A binder for this site on a RelE/ParE family toxin, from a Prevotellaceae type II toxin-antitoxin system, faced two kinds of chemistry at once. The target's helices presented oily side chains, which favor burial, right beside lysines and arginines, whose charged tips need water or a polar partner.

The target sequence: MELRWLPFASEQLRADMQYVVDNFGEITAKKSLRRILDKVNELRKNPDIGIWDKKFSSDGIKVRHLNIGPNMVFYLIDRYEVVVIAVMHCKQSSYVINRAIRYALKNFFES

The starting design, a 93-residue minibinder: DISIYDFFQELADAILDNFDDDDDDDDDGSGSKSSIPSLLSKLSREFEKLMNANPSNASKAKRIFRRLLNGDYDSSLDVIFDVMEFFNFLYDN

All structures and binding outcomes here were computed, and none was measured.

The binder met the target mainly through two helices. On helix 1, Tyr5 lay against the target's Leu3 and Trp5, and Leu16 against its Lys30 and Arg34. Helix 4 brought Ile80, Phe81 and Met84 to the target's hydrophobic surface, while Asp78 and Asp82 paired with target Arg14. This design was the first current lead, the one each variant was built from and compared with.

The L16I+F81Y variant was predicted to leave the binder less able to bind the target. Leu16 had rested along target Lys30 and Arg34, and Phe81 among target Leu13, Arg14, Met17 and Leu33. The variant could not be placed reliably, so its new contacts were unknown. Isoleucine branches closer to the backbone, and tyrosine brings a hydroxyl to a largely oily patch; either might have spoiled the fit.

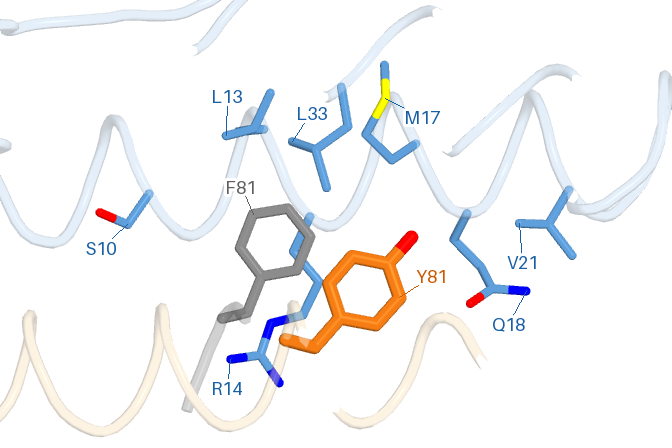
F81Y near target Leu13, Arg14, Met17 and Leu33, with the old side chain in gray, the new one in orange and target residues in blue. Dashes in these pictures mark polar contacts in a single prediction; the text goes by what most predictions agree on, which may be fewer bonds.

In the I80L+D92N variant, the modelled interaction with the target was strengthened. On helix 4, Ile80 had reached only target Leu33, whereas Leu80 reached Leu37 too. Asp92 had lacked a steady partner, and Asn92 just grazed target Pro7. A better hydrophobic fit was a plausible cause, though the substitutions were not tested separately. Both were carried forward in the current lead.

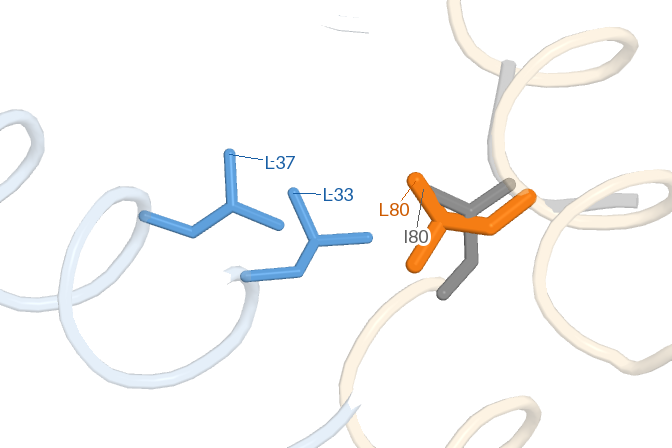
I80L beside target Leu33 and Leu37.

Modelled in complex with the target, Y5F+E85Q was seemingly a weaker binder. Tyr5 had hydrogen bonded to target Trp5 and nestled among Leu3, Trp5, Asn41 and Arg44. Without the hydroxyl, Phe5 lost that bond and kept only Leu3 and Arg44, which may explain the decline. On helix 4, Gln85 brushed target Arg14, where Glu85 had made no lasting contact.

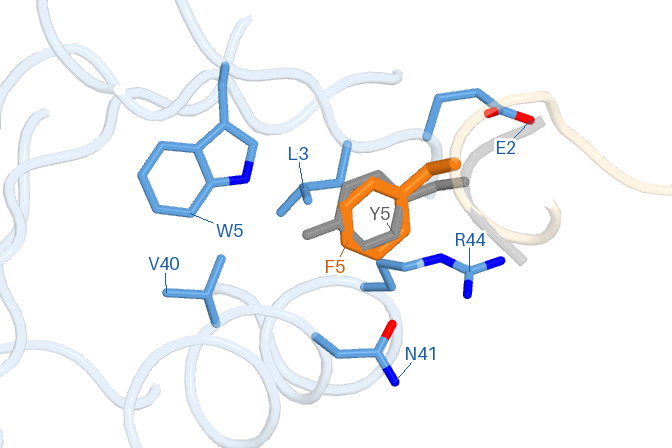
Y5F among target Leu3, Trp5, Asn41 and Arg44.

For the binder carrying Y5F+D23E+N88A, predicted association was disfavored relative to the current lead. Phe5 again lost hold of target Trp5, and Ala88 could not make the hydrogen bond that Asn88 had formed from helix 4 to target Ser10. Glu23, replacing an unengaged aspartate on helix 1, only skimmed target Ile27. The missing hydrogen bonds were reasonable suspects.

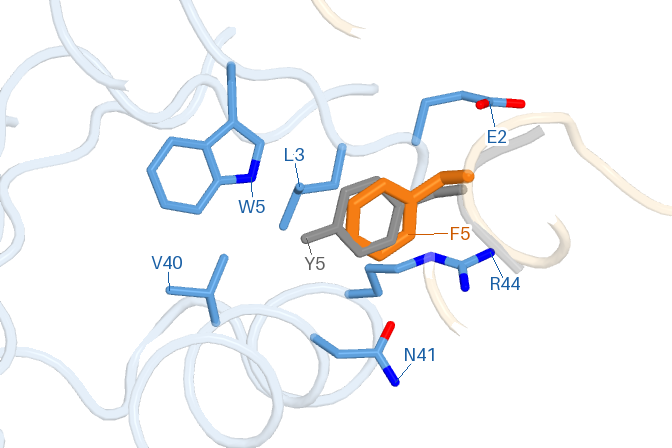
Y5F with target Glu2, Leu3, Trp5, Val40, Asn41 and Arg44.

The S75R+D82Y variant was expected to leave the binder far less able to bind. Ser75, in the loop before helix 4, had hydrogen bonded to target Glu26, and Asp82 had formed a salt bridge with target Arg14. No dependable complex emerged. Arginine might seem a natural partner for glutamate, but both substitutions added bulk and made the binder less negative against a surface rich in positive charge.

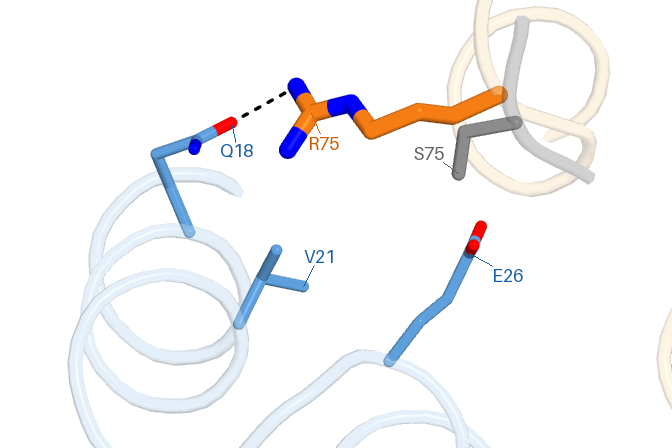
S75R near target Gln18, Val21 and Glu26.

In the F19N+N88W variant, the computed interaction was weakened. Phe19 on helix 1 had made a backbone hydrogen bond with target Lys30, while Asn19 held nothing steadily. Trp88 spread across the target from Arg4 to Pro7 but gave up the bond to Ser10, and binder Tyr5 lost its grip on target Trp5. The large ring may have gained surface at the expense of more specific contacts.

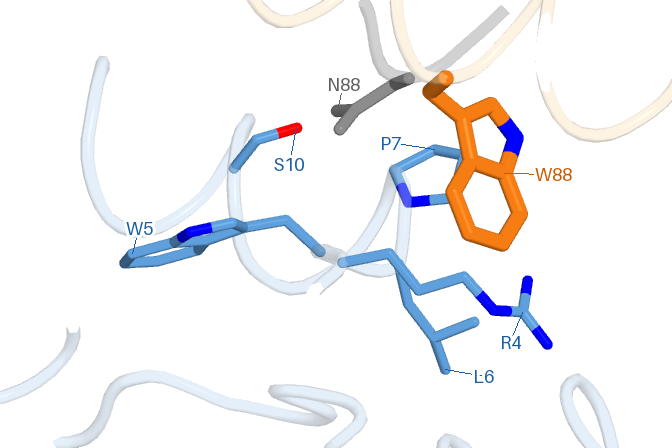
N88W alongside target Arg4, Trp5, Leu6, Pro7 and Ser10.

The F19M+D23E+Y91W variant, modelled with the target, appeared to be a stronger binder. Near the end of helix 4, Tyr91 had leaned on target Arg4 and hydrogen bonded to the backbone of Leu3. Trp91 traded that bond for contact with both Arg4 and Trp5, good company for a broad aromatic ring. Met19 lost the backbone bond and only lightly met target Glu26 and Lys30, while position 23 remained unengaged. The contacts pointed toward Trp91 without isolating it, and all three substitutions entered the current lead.

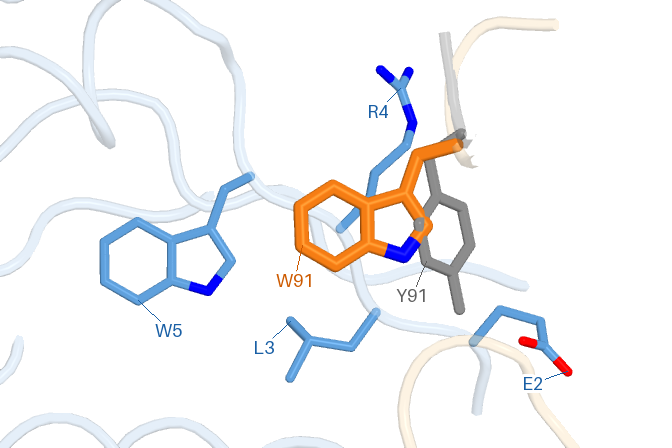
Y91W next to target Glu2, Leu3, Arg4 and Trp5.

With M84I+N88F, predicted association was strongly disfavored relative to the current lead. Met84 had extended to target Trp5, Ser10 and Leu13, but the shorter, branched Ile84 held none of them. Phe88 found target Trp5 while abandoning the asparagine's contact with Pro7 and hydrogen bond to Ser10. Helix 4 had apparently lost two neighboring footholds at once.

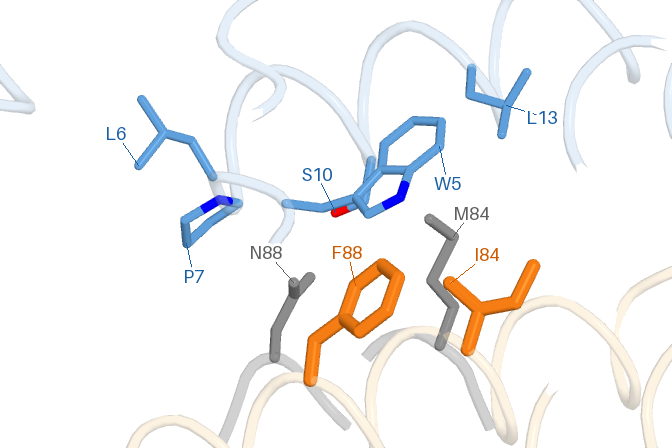
N88F and M84I facing target Trp5, Pro7, Ser10 and Leu13.

The L16A+D21E variant was predicted to leave the binder much less able to bind. Leu16 had lain along target Lys30 and Arg34, whose long carbon stems offer hydrophobic surface beneath their charges, whereas Asp21 on the same helix had no regular partner. The variant had no trustworthy binding position to inspect, but alanine's inability to cover those stems seemed the likelier cause.

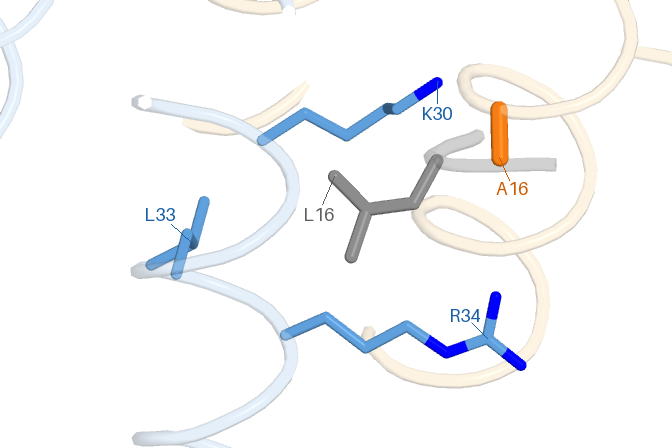
L16A opposite target Lys30, Leu33 and Arg34.

In the F7A+E85Q variant, the predicted interaction was strengthened. Neither position 7 on helix 1 nor position 85 on helix 4 touched the target consistently, before or after. Elsewhere, binder Met19 settled against target Lys30, and the backbone hydrogen bond of binder Leu16 moved from Lys30 to Arg34. These shifts did not clearly explain the gain. Both substitutions were kept in the current lead.

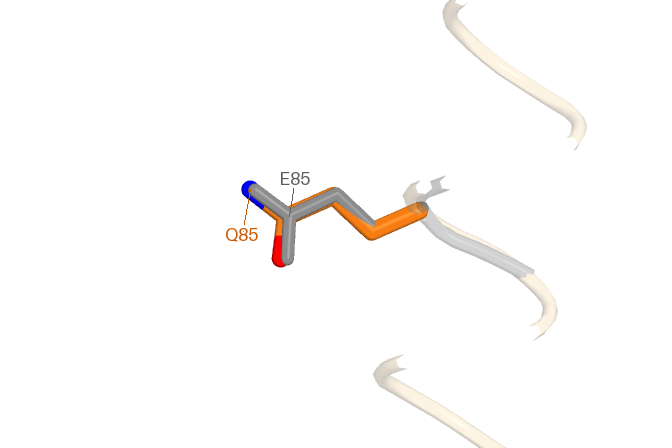
E85Q on the binder, with no target residue near enough to be drawn.

Modelled in complex, D78A+D82E+M84F was seemingly no different as a binder, and the current lead stayed as it was. Ala78 and Glu82 both lost the aspartates' salt bridges to target Arg14. Phe84 kept the methionine's target partners, Trp5, Ser10 and Leu13, and added Leu37. Either the extra hydrophobic contact offset the loss, or those salt bridges had been worth little.

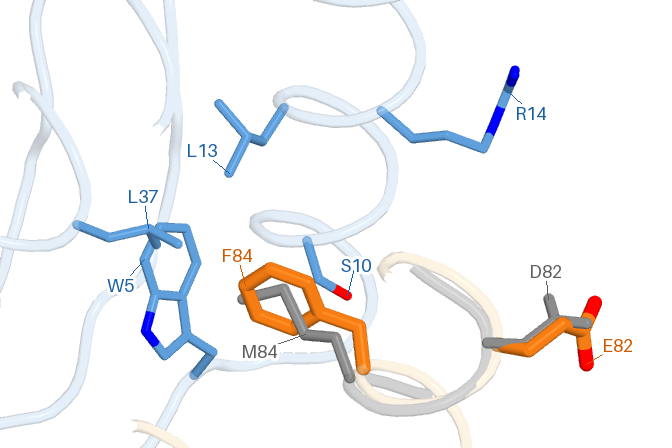
M84F and D82E with target Trp5, Ser10, Leu13, Arg14 and Leu37.

For the binder carrying Y5P+L16A+D17L, computed association was heavily disfavored relative to the current lead. The substitutions removed the tyrosine that bonded to target Trp5, the leucine that covered target Lys30 and Arg34, and the aspartate that paired with Arg34. Proline can also distort a helix. With so much of helix 1 altered and no credible complex, the blame could not be divided.

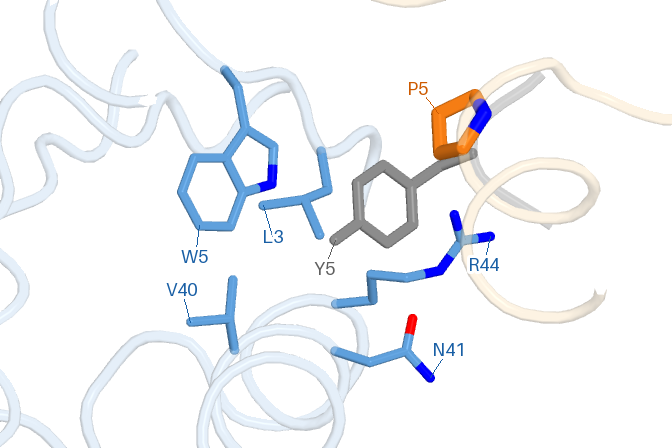
Y5P near target Leu3, Trp5, Asn41 and Arg44.

The Q9E+F81Y variant was expected to leave the binder far less able to bind. Gln9 on helix 1 had rested on target Asn41, and Phe81 on the patch around target Leu13, Met17 and Leu33; the new arrangement was too uncertain to read. A second setback involving Tyr81 suggested that its hydroxyl was unwelcome, though Glu9 might also have been repelled by nearby target Asp38.

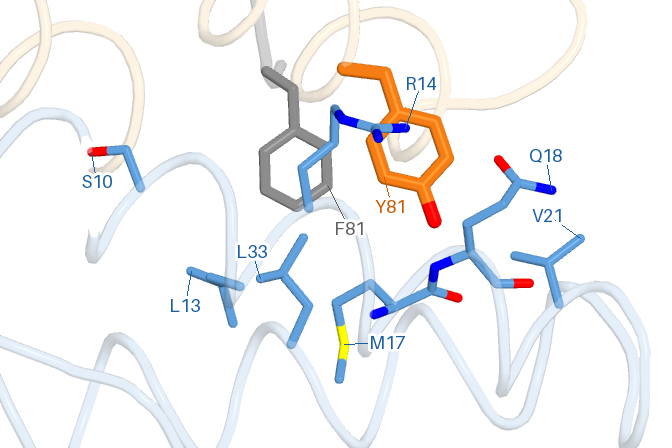
F81Y amid target Leu13, Arg14, Met17, Val21 and Leu33.

In the Y5L+D17N variant, the modelled interaction was greatly weakened. Leu5 retained none of the tyrosine's contacts around target Trp5, and Asn17 offered target Arg34 a hydrogen bond in place of a salt bridge. The whole binder shifted, parting its Asp6 from target Arg44. This fitted a role for Tyr5 as an anchor, although the lost charge may have contributed.

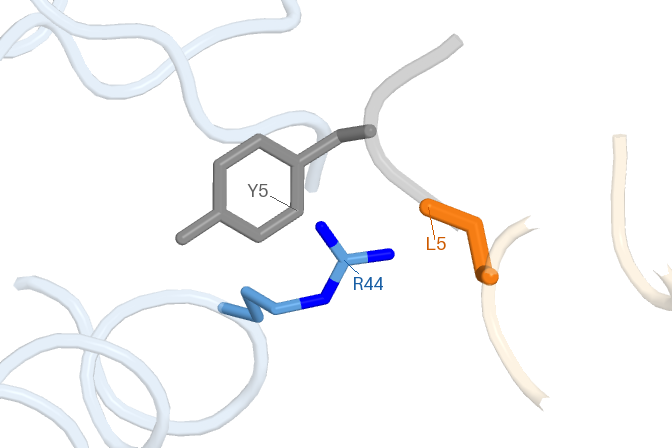
Y5L near target Arg44, with the old binder overlaid on the new pose.

The S75V+N92F variant, modelled with the target, looked like a much weaker binder. Val75 only grazed target Glu26, as Ser75 did in the current lead. At the tip of helix 4, Phe92 exchanged the asparagine's hydrogen bond to target Arg4 for contact along Arg4 to Pro7. Losing polar groups may have hurt, but the contacts did not account for so large a drop.

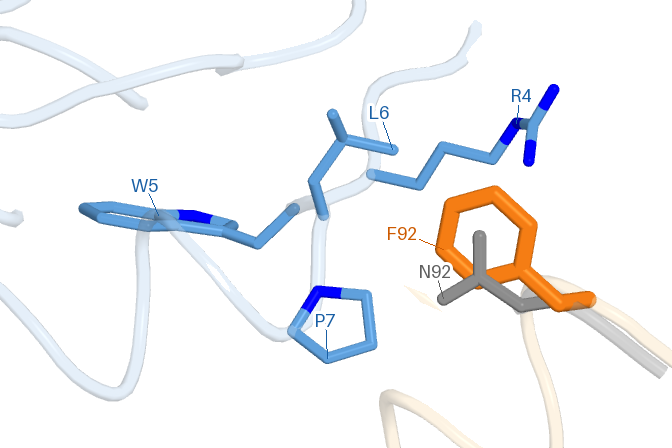
N92F beside target Arg4, Trp5, Leu6 and Pro7.

For the binder carrying L11M+L16F, predicted association was favored over the current lead. Phe16 still covered target Lys30 and Arg34 and, although the backbone bond to Arg34 was gone, now reached Leu33 and Leu37 as well. Position 11, also on helix 1, stayed out of the interface. The larger ring plausibly joined the charged residues' stems to the oily patch beside them, though an indirect effect of Met11 remained possible. This variant became the current lead.

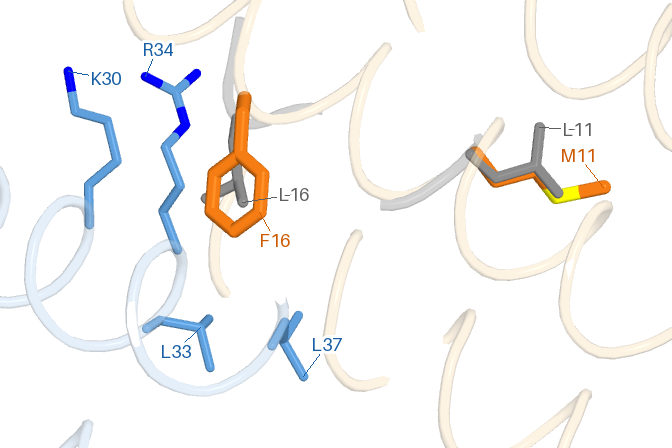
L16F and L11M with target Lys30, Leu33, Arg34 and Leu37.

The F8Q+F89I variant was predicted to leave the binder far less able to bind. Phe8 on helix 1 had touched target Leu37, while Phe89 on helix 4 had no stable target partner. No convincing bound arrangement was found. Polar glutamine would be a poor neighbor for that leucine, and either substitution might also have disturbed the binder's own fold.

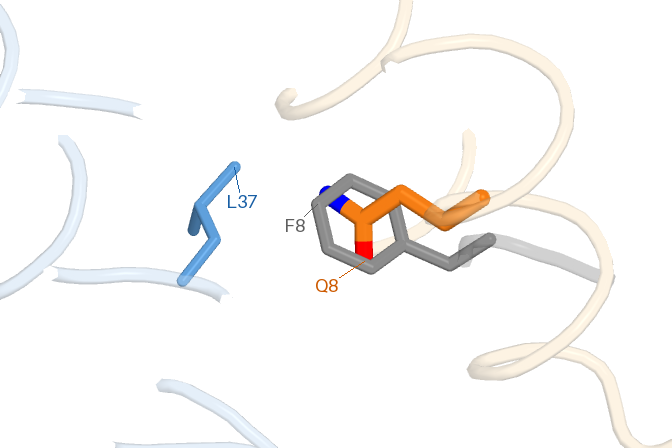
F8Q next to target Leu37.

The best design overall was therefore the L11M+L16F variant, which carried F7A+L11M+L16F+F19M+D23E+I80L+E85Q+Y91W+D92N relative to the start. It was predicted to bind far better than the starting design, with a confidently modelled interface.

Its sequence: DISIYDAFQEMADAIFDNMDDDEDDDDDGSGSKSSIPSLLSKLSREFEKLMNANPSNASKAKRIFRRLLNGDYDSSLDVLFDVMQFFNFLWNN

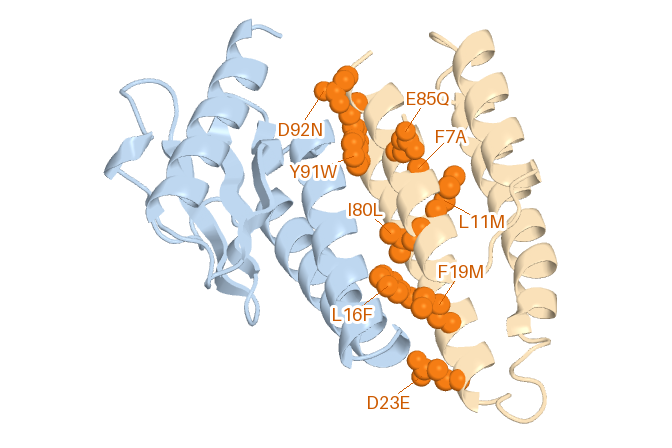
The whole final complex, with the target in pale blue, the binder in pale orange and side chains that differ from the start as orange spheres.

The predictions favored a hydrophobic center shared between two binder helices. Phe16 and Leu80 covered target Leu33 and Leu37, with Phe8 also meeting Leu37. Phe81 sat on target Leu13, Met17 and Leu33, and Met84 reached target Trp5, Ser10 and Leu13, a job phenylalanine also appeared able to do. Around the target's first strand and the adjoining helix, the preferred binder residues were Tyr5, with its hydrogen bond to target Trp5, the broad ring of Trp91, and the small polar Asn88 and Asn92, bonded to target Ser10 and Arg4 respectively.

Acidic binder residues complemented the surrounding charges: Asp6 paired with target Arg44, Asp20 with Lys30 and Arg34, and Glu23 with Lys30. Binder Asp78 and Asp82 paired with target Arg14, although those bridges were dispensable alongside Phe84.

Because substitutions always came in groups, the cautions were inferences. The predictions argued against replacing binder Tyr5, putting alanine or isoleucine at 16, placing isoleucine at 84, adding polarity at 8 or 81, and swapping Ser75 for arginine or valine. They also disfavored aromatic rings at 88 and 92, where the better designs kept a small side chain able to form a hydrogen bond.